# Designing a nanobody against a VapC family toxin

The target is a type II toxin-antitoxin system VapC family toxin from the DPANN group.

Target sequence: MKQKYYLDTCIWRDYYENRSDKFRPLGEWALELLNLIIKNKDEILVSELVIKELGTEYSKGRIKDLFEINGVTILFIPTLQQQRFEAIKLSQKRKVHASDALHAVLARDNKAILVSRDNHFLELLDIVDVKKPEDLI

Starting nanobody, numbered sequentially along the chain: QVQLVESGGGLVQAGGSLRLSCAASGFKSSANVIYWYRQAPGKEREWVAAIYSEIGITEYADSVKGRFTISRDNAKNTVYLQMNSLKPEDTAVYYCYVYDGSDYWGQGTQVTVSA

Co-folded model of the target and the binder:
């Protein structure tokens, strides 16, 4: 059975720029996860929200090139009005940013593992399975 | 202020074709997704198609896949829905929709497909 992964925007940035912080090879961990997804023939989901967030830093051509990864299946998923509404309510109730709530709602509704380093998702673990790249490799 | 104006609806025989237009303006963000929804009498609005216009990606509901094509004319800020092989069950009011900080809906255009 194919596993679906929803990578939040920071994971895409770690991969693309091969980023590290002082103690952690974040880009290498993101790359290893992508290699595992390719090996297992699993799927990566991309939403409007991820595209918009990438668009604050990257040109349209770069974003398009980023999603043309050999060997990986990328599925673009719609964002429905009821999901946006739920994300707003969840954001207010859990005191998390509406964007984080929307990432979680989208990953949940598509039965995907949400891949992220953002500790704000600790408030949403009852809703969605959240993992860091290094915890999956 | 986002403005969405649909046009191109009408009466068409089953098996026929129709092209809807959505003139869209006033966006605050640069990477908008424009959606088509439809609402048949007595039913809830349902998603039909989406275009991620800045990167050229399109997606469709299963019920219209292979029959409908969404496209955009970047020069005119107009999104089209080409509807081929129309069926009576495609009869609905068709709306374009955008999320740009809030929900924005057009007023809708009626499509009627006769048997």
């Amino acid at each position: 059975m194919k596993q679906k992964y929803y990578l939040d925007t920071c994971i895409w940035r770690d991969y693309y720029e091969n980023r590290s912080d002082k103690f952690r090879p974040l880009g290498e961990w993101a790359l290893e996860l992508l290699n595992l997804i390719i090996k297992n023939k699993d799927e990566i989901l991309v939403s409007e929200l991820v595209i918009k967030e990438l668009g604050t830093e990257y040109s349209k051509g770069r974003i398009k090139d980023l999603f043309e990864i050999n060997g990986v299946t990328i599925l673009f998923i719609p964002t429905l009005q009821q999901q946006r509404f739920e994300a707003i309510k969840l954001s207010q109730k859990r005191k998390v940013h509406a964007s984080d709530a929307l990432h979680a709602v989208l990953a949940r509704d598509n039965k995907a593992i949400l891949v992220s380093r953002d500790n704000h998702f600790l408030e949403l673990l009852d809703i969605v399975d959240v993992k860091k790249p290094e915890d999956l490799i | 202020q986002v403005q969405l104006v649909e046009s191109g609806g009408g009466l068409v025989q089953a098996g026929g074709s129709l092209r809807l237009s959505c003139a869209a303006s006033g966006f605050k963000s640069s990477a908008n997704v424009i959606y088509w929804y439809r609402q048949a009498p007595g039913k809830e609005r349902e998603w039909v198609a989406a275009i991620y216009s800045e990167i050229g990606i399109t997606e469709y509901a299963d019920s219209v896949k292979g029959r409908f094509t969404i496209s955009r004319d970047n020069a005119k800020n107009t999104v089209y829905l080409q509807m081929n092989s129309l069926k009576p069950e495609d009869t609905a009011v068709y709306y374009c929709y955008v999320y740009d900080g809030s929900d924005y809906w057009g007023q809708g255009t009626q499509v009627t497909v006769s048997a």

All structures here are computed, and every effect on binding is a judgement drawn from how a structure prediction model scores the interface, with nothing measured.

## The CDR1 side of the interface

Design 1 makes the substitution Tyr35Ile in the starting nanobody, our first reference. In CDR1, Tyr35 hydrogen-bonds to the target's Glu48 and Thr79 backbone and rests against its Pro78. What does an aliphatic side chain do here?

Prediction: The design ranks worse and is set aside. The model cannot place it with confidence. Isoleucine has neither the reach nor the hydroxyl of tyrosine, so losing those hydrogen bonds is a likely cause.

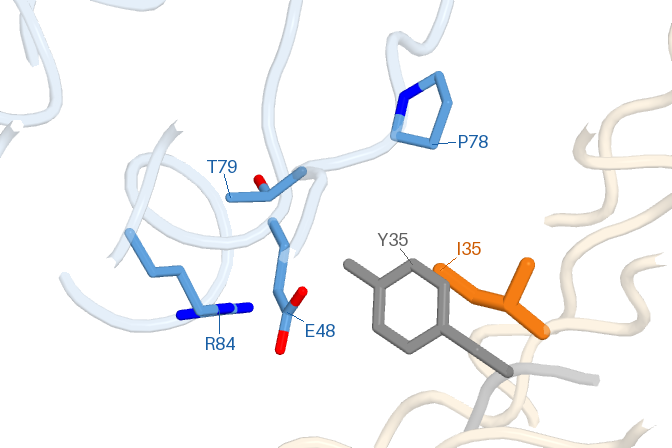
Tyr35Ile beside target Glu48, Pro78 and Thr79, with the old side chain gray, the new one orange and target residues blue. Here and below, any dashes link polar atoms that lie close in one sampled model; the text follows the consensus of the predictions, so the two can differ.

Design 2 is Tyr35Arg + Glu54Met + Tyr97Arg + Asp103Ser. Besides Tyr35, this replaces Glu54 in CDR2, which touches target Lys60, and two CDR3 residues: Tyr97, hydrogen-bonded to target Arg84, and Asp103, next to target Gln81. How does this more positive surface fare?

Prediction: It is inferior by the score, with no reliable placement, and the reference stays. Arg97 may be repelled by target Arg84, but the four substitutions cannot be separated.

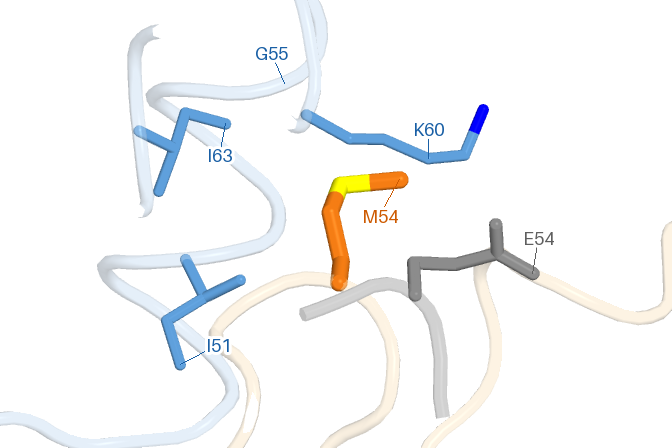
Glu54Met, laid onto the reference pose, near target Ile51, Lys60 and Ile63.

Design 3 is Lys28Asp. This CDR1 lysine has no steady contact with the target. Does reversing its charge matter?

Prediction: The design ranks far better and becomes the reference. Asp28 makes no steady contact either. Elsewhere, binder Val33 gains contact with target Phe76, and binder Tyr52 loses a hydrogen bond to the target's Ile77 backbone. These shifts hardly explain the gain. One possibility is that a negative charge suits the approach to a target face bearing Lys52, Lys60 and Lys64.

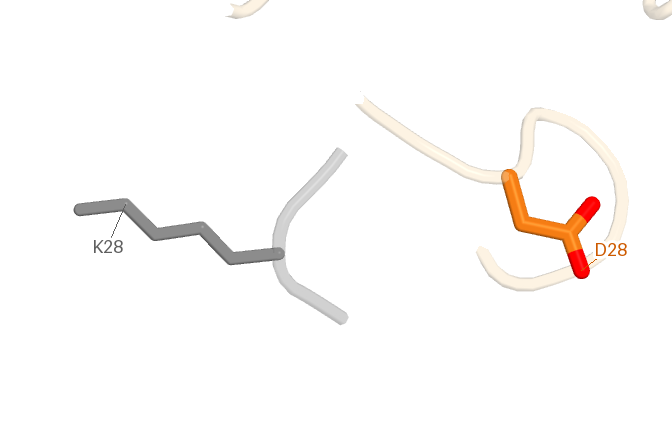
Lys28Asp, with the old binder laid onto the new pose and no target residue close enough to be drawn.

Design 4 is Ala31Leu, at a CDR1 position with no steady target contact in the reference. What comes of a larger side chain?

Prediction: The ranking is about the same, so Ala31 stays. Leu31 only grazes target Lys60, probably burying too little surface to count.

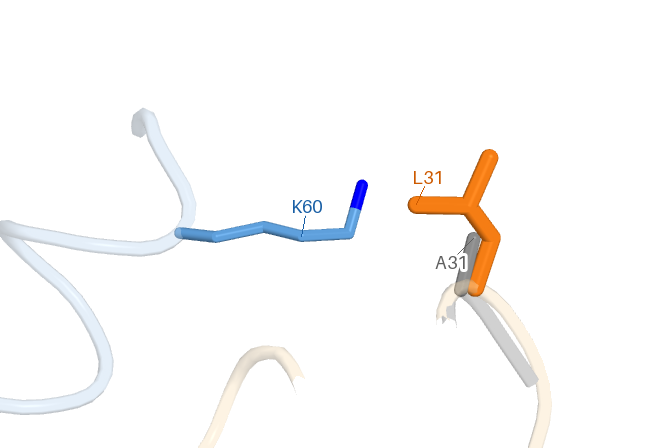
Ala31Leu near target Lys60.

## CDR2, CDR3 and the central contacts

Design 5 is Tyr35Phe + Tyr52Val + Ile55Ser + Tyr97Asn. Tyr35 and Tyr97 hydrogen-bond to target Glu48 and Arg84, respectively. In CDR2, Tyr52 touches target Ile51, while Ile55 lies against target Ile51, Lys60 and Ile63. How do smaller residues perform?

Prediction: The design is far inferior by the score and is dropped. Its position on the target is uncertain. Removing tyrosine hydroxyls and hydrophobic bulk together plausibly weakens both polar and nonpolar contacts.

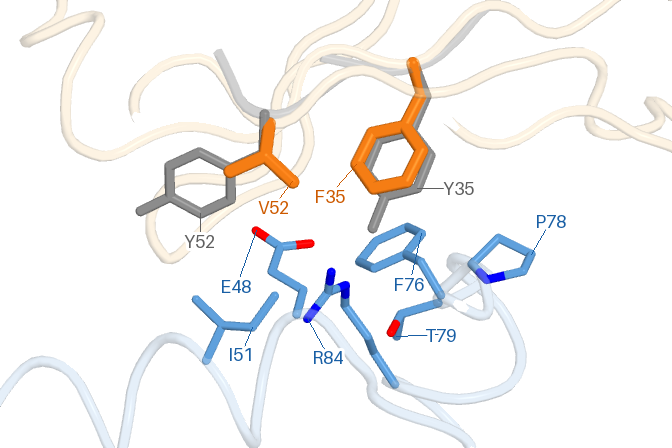
Tyr35Phe and Tyr52Val, laid onto the reference pose, near target Glu48, Ile51, Phe76 and Pro78.

Design 6 is Glu54Gln + Ile55Val + Tyr99Arg + Asp103Glu. Glu54 forms a salt bridge with target Lys60, beside the patch Ile55 covers. In CDR3, Tyr99 leans on target Arg84 and Asp103 hydrogen-bonds to target Gln81. What is the combined effect?

Prediction: These substitutions are expected to hurt greatly, and none is kept. No dependable binding mode emerges. Setting an arginine against target Arg84 is one suspect, though nothing isolates it.

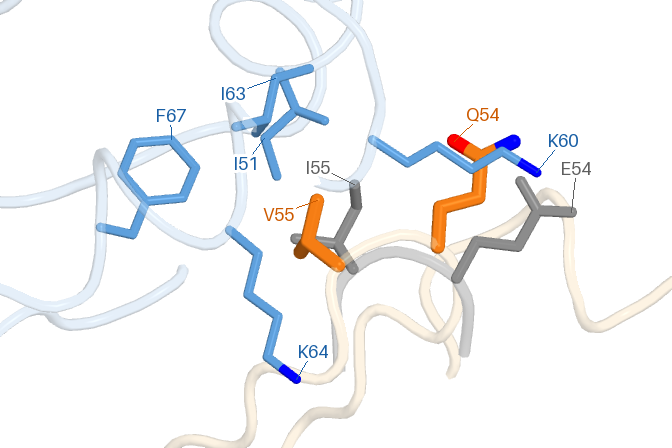
Ile55Val and Glu54Gln near target Ile51, Lys60, Ile63 and Lys64.

Design 7 is Glu54Asp alone, shortening the residue that pairs with target Lys60. How does the same charge behave on a shorter side chain?

Prediction: It ranks worse, so Glu54 stays. Asp54 still touches target Lys60, but the salt bridge is gone, and binder Ile55 loses contact with that lysine too. Other contacts shuffle around target Phe76, Ile77 and Leu80. Aspartate probably gives up the ion pair without offering nonpolar surface in exchange.

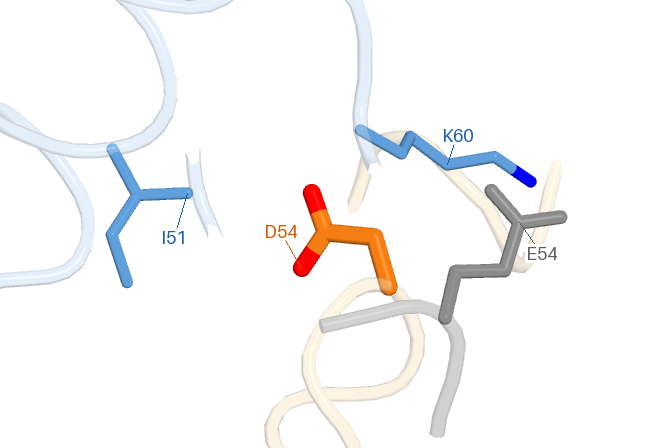
Glu54Asp near target Ile51 and Lys60.

Design 8 is Val33Phe + Ile57Leu + Glu59Asp + Tyr99Phe. Val33 in CDR1 and Ile57 and Glu59 in CDR2 all touch target Phe76. Val33 also meets target Glu48, and Tyr99 meets target Arg84. How does this reshaping rank?

Prediction: It ranks far worse, without a trustworthy placement, and the reference holds. A phenyl ring may crowd the space Val33 occupies, but the other substitutions could also contribute.

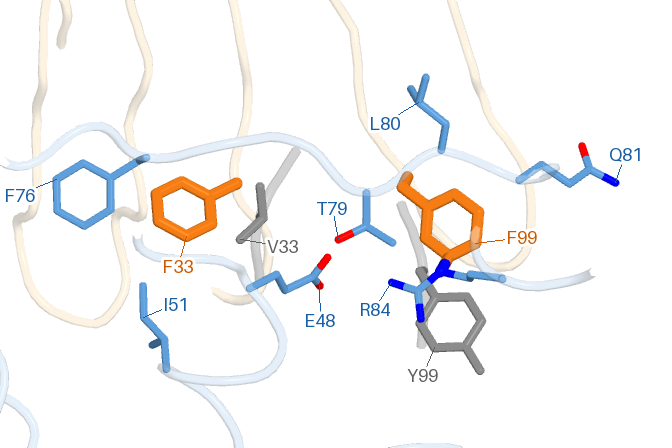
Val33Phe and Tyr99Phe near target Glu48, Phe76 and Arg84.

Design 9 is Val33Leu + Tyr52Leu + Tyr97Ala + Tyr99Leu. Val33 touches target Glu48 and Phe76, Tyr52 touches target Ile51, and both CDR3 tyrosines engage target Arg84. What happens with aliphatic residues at all four?

Prediction: The design is far inferior by the score and is discarded. The model settles on no convincing arrangement. Target Arg84 loses both aromatic partners, which may matter because tyrosine offers arginine a flat face and a hydrogen-bonding group.

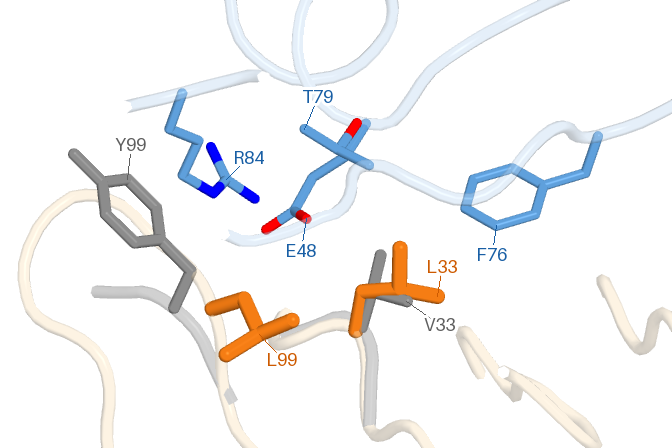
Val33Leu and Tyr99Leu, laid onto the reference pose, near target Glu48, Phe76 and Arg84.

Design 10 is Tyr35Ala + Tyr52Phe + Ile57Val + Tyr99Ser. The old residues meet target Glu48 and Pro78, Ile51, Phe76 and Arg84, in that order. What follows from trimming each?

Prediction: The set is expected to hurt greatly and is not carried forward. The docking is again uncertain. Positions 35 and 99 lose whole rings, making them likelier causes than the two mild substitutions.

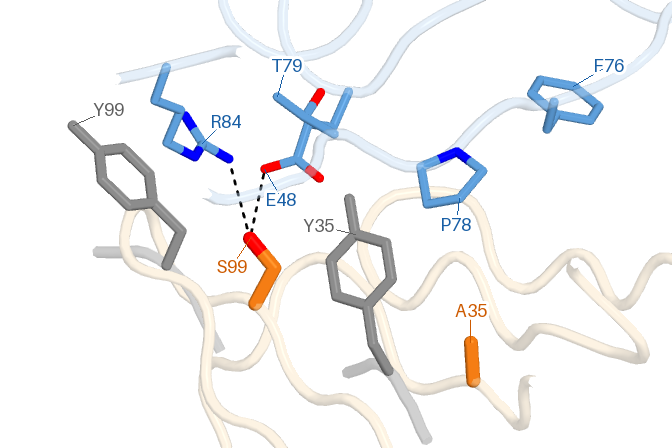
Tyr99Ser and Tyr35Ala near target Glu48, Pro78, Thr79 and Arg84.

Design 11 is Tyr35Leu + Tyr52Leu + Ile55Arg. Tyr35 engages target Glu48 and Pro78, Tyr52 meets target Ile51, and Ile55 covers target Ile51, Lys60 and Ile63. How do two leucines and an arginine compare?

Prediction: They rank far worse, leaving the reference unchanged. The nanobody docks differently, with Leu35 against target Phe85 and Ile88, Leu52 against target Gln81, Gln82 and Phe85, and Arg55 lacking a steady partner. The move suggests that these residues no longer fit the original site.

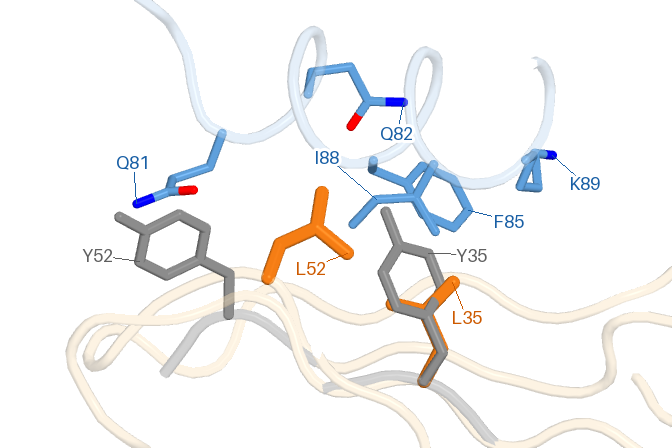
Tyr35Leu and Tyr52Leu, with the old binder laid onto the new pose, near target Gln81, Gln82, Phe85 and Ile88.

Design 12 is Glu59Gln, at a CDR2 residue lying against target Phe76. What does removing its charge do?

Prediction: The design is level by the score, so Glu59 stays. Gln59 keeps the contact and adds a hydrogen bond to the target's Phe76 backbone, while framework Trp47 reaches target Leu80. An exposed hydrogen bond may be worth little because water can supply one too.

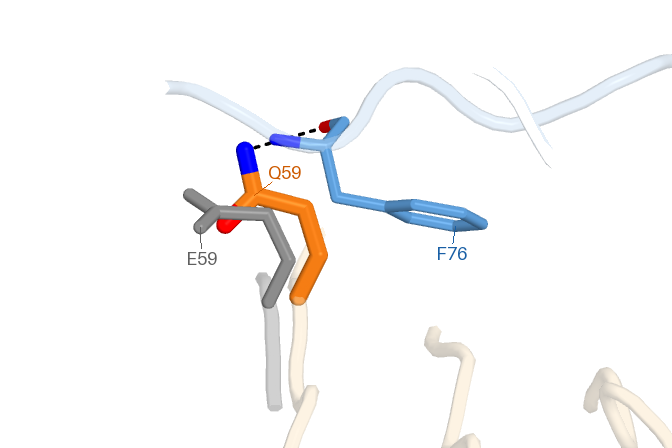
Glu59Gln beside target Phe76.

Design 13 is Tyr52Phe + Glu54Leu + Ile55Val. Tyr52 touches target Ile51, Glu54 pairs with target Lys60, and Ile55 touches target Ile51, Lys60 and Ile63. How does a less polar CDR2 fare?

Prediction: It is far superior by the score and becomes the reference. Phe52 now contacts target Ile51, Phe76 and Ile77, Leu54 spans target Lys60, Ile63 and Lys64, and Val55 meets target Phe76. In CDR1, Asp28 gains a salt bridge and Ser30 a hydrogen bond to target Lys60, while Asn32 hydrogen-bonds to target Lys52. A few contacts lapse, including those of binder Val33 and Glu59 with target Phe76.

CDR2 appears to cover the hydrophobic patch and the lysines' carbon chains, while CDR1 takes over the polar pairing. The credit belongs to the set, since Phe52 and Val55 each also occur in a combination that ranks far worse.

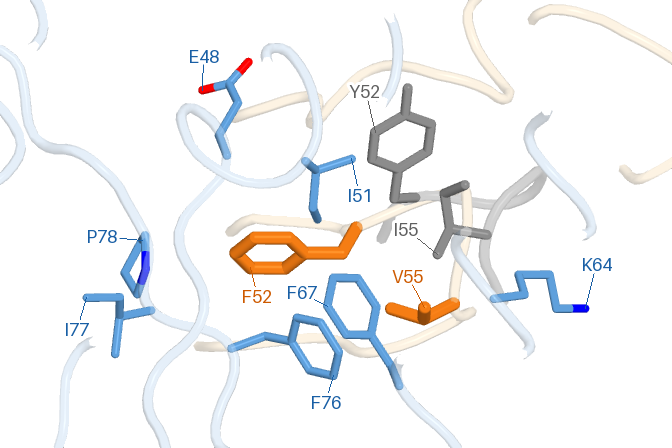
Ile55Val and Tyr52Phe near target Ile51, Phe67, Phe76 and Ile77.

## The loops around target Lys52 and Lys60

Design 14 is Ser30Tyr + Phe52Ile + Leu54Trp + Asp100Tyr. Ser30 hydrogen-bonds to target Lys60, and Asp100 in CDR3 forms a salt bridge with target Lys52. Phe52 and Leu54 cover the patch around target Ile51, Ile63 and Phe76. What does redistributing the aromatic rings do?

Prediction: The design ranks far worse and is dropped. Neither new tyrosine finds a steady partner, Ile52 keeps only target Phe76, and Trp54 touches target Ile51, Lys60 and Ile63. Binder Asp28 and Asn32 also lose their bonds to the lysines, and Tyr35 its bond to target Thr79. The lost polar network probably outweighs small gains at target Leu80 and Gln81.

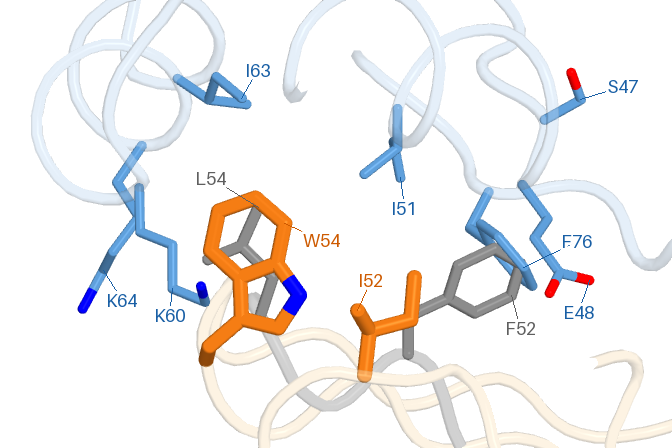
Leu54Trp and Phe52Ile near target Ile51, Lys60, Ile63 and Phe76.

Design 15 tries Ala31Leu in the current reference, where Ala31 just brushes target Lys60. What does leucine do in this setting?

Prediction: No real change is expected, and Ala31 stays. Leu31 contacts target Ile51 and Lys60, and binder Val33 gains a backbone hydrogen bond to target Glu48, but binder Asn32 loses its bond to target Lys52. Gains and losses may cancel.

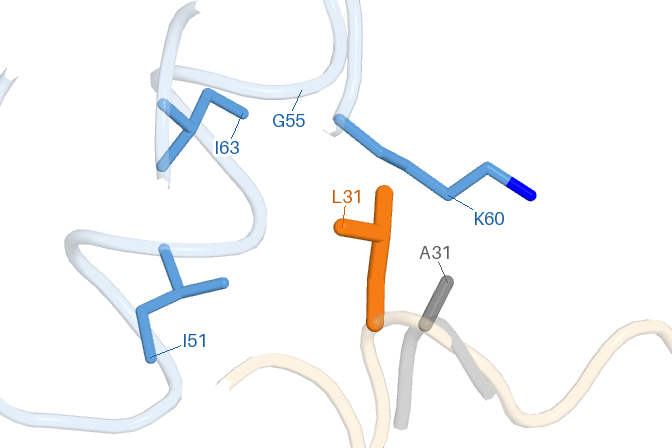
Ala31Leu near target Ile51, Gly55, Lys60 and Ile63.

Design 16 is Ser29Phe + Ala31Leu + Ser53Ile + Ile57Ala. Ser29 in CDR1 and Ser53 in CDR2 have no steady target contacts, Ala31 skims target Lys60, and Ile57 touches target Phe76. How do the four fare together?

Prediction: They are expected to help, and this design becomes the reference. Leu31 lies against target Lys60, Ala57 still meets target Phe76, and Phe29 and Ile53 make no steady target contact. The contacts do not explain the gain. Since Ala31Leu alone is neutral, the other substitutions probably contribute, perhaps by shaping the loops.

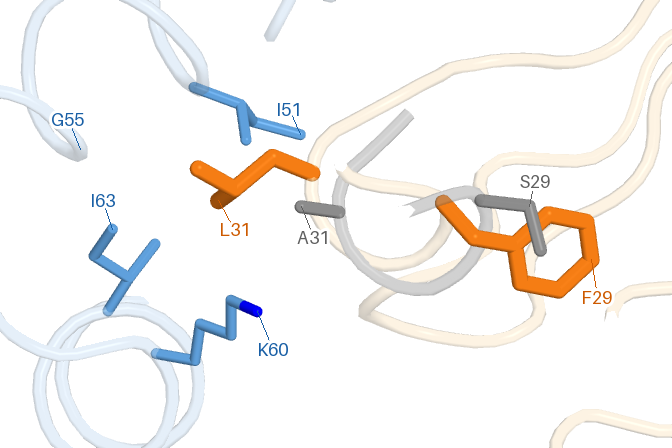
Ala31Leu and Ser29Phe near target Ile51, Gly55 and Lys60.

## The face opposite target Glu48 and Pro78

Design 17 is Asp28Leu + Tyr35His + Phe52Thr. Asp28 pairs with target Lys60, Tyr35 engages target Glu48, Pro78 and Thr79, and Phe52 covers target Ile51, Phe76 and Ile77. What is the result?

Prediction: The design is far inferior by the score, and the reference stands. Leu28 has no steady contact, His35 retains only target Pro78, and Thr52 only target Phe76. Hydrogen bonds from binder Ser30 and Tyr97 also disappear. Weakening three separate anchors likely accounts for the drop.

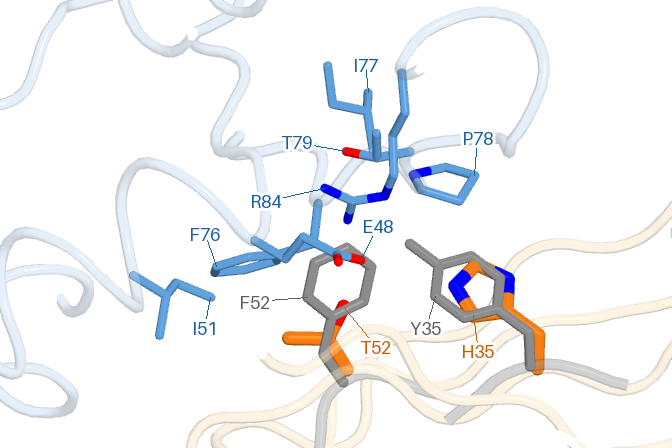
Phe52Thr and Tyr35His near target Glu48, Ile51, Phe76 and Pro78.

Design 18 is Val33Arg + Tyr35Thr + Asp100Glu + Asp103Asn. Val33 and Tyr35 both meet target Glu48, Asp100 pairs with target Lys52, and Asp103 lightly touches target Gln81 and Arg84. How does this polar set compare?

Prediction: It ranks worse and is not kept. Arg33 touches target Glu48 and Pro78 without forming a salt bridge, and Thr35 has no steady partner. Glu100 preserves the pairing with target Lys52, and Asn103 grazes target Gln81. Framework Tyr37 and Trp47 lose contacts too. The missing Tyr35 is a likely cause, consistent with design 1.

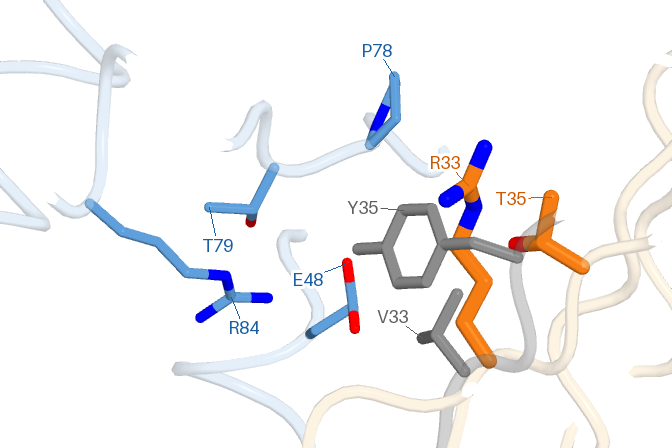
Tyr35Thr and Val33Arg near target Glu48, Pro78 and Thr79.

## What the target wants from a binder

Design 16 is the best overall, ranking far better than the start, with a confidently predicted interface. It carries Lys28Asp + Ser29Phe + Ala31Leu + Tyr52Phe + Ser53Ile + Glu54Leu + Ile55Val + Ile57Ala.

Final sequence: QVQLVESGGGLVQAGGSLRLSCAASGFDFSLNVIYWYRQAPGKEREWVAAIFILVGATEYADSVKGRFTISRDNAKNTVYLQMNSLKPEDTAVYYCYVYDGSDYWGQGTQVTVSA

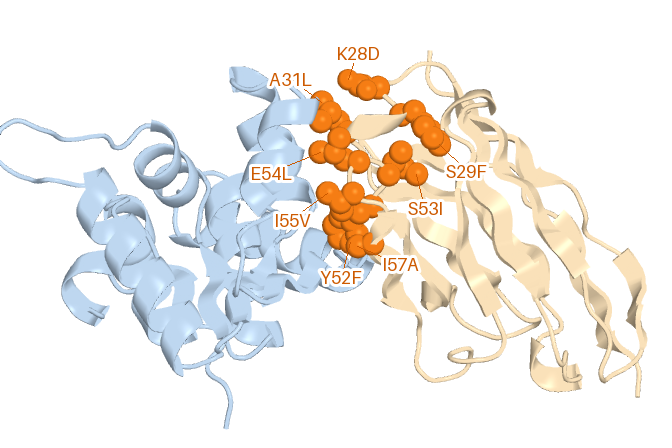
The whole final complex, with the target pale blue, the binder pale orange and side chains that differ from the start as orange spheres.

The predictions favor tyrosine at binder position 35, bridging target Glu48, Pro78 and Thr79. Every design replacing it ranks lower, although only isoleucine is tried alone. They also favor keeping binder Tyr97 and Tyr99 against target Arg84 and a compact Val33 beside target Glu48, on evidence from combined substitutions.

In CDR2, they favor Phe52, Leu54 and Val55 together, a nonpolar surface over target Ile51, Ile63, Phe76 and Ile77. Around it, they favor acidic or small polar partners for the lysines: binder Asp28 and Ser30 for target Lys60, and binder Asn32 and Asp100 for target Lys52. Binder positions 31 and 59 look more tolerant.

The predictions argue against lysine at binder position 28, aspartate at 54 and, less firmly, nonaromatic residues at 52, arginines facing target Arg84 and bulky rings in place of the lysines' polar partners.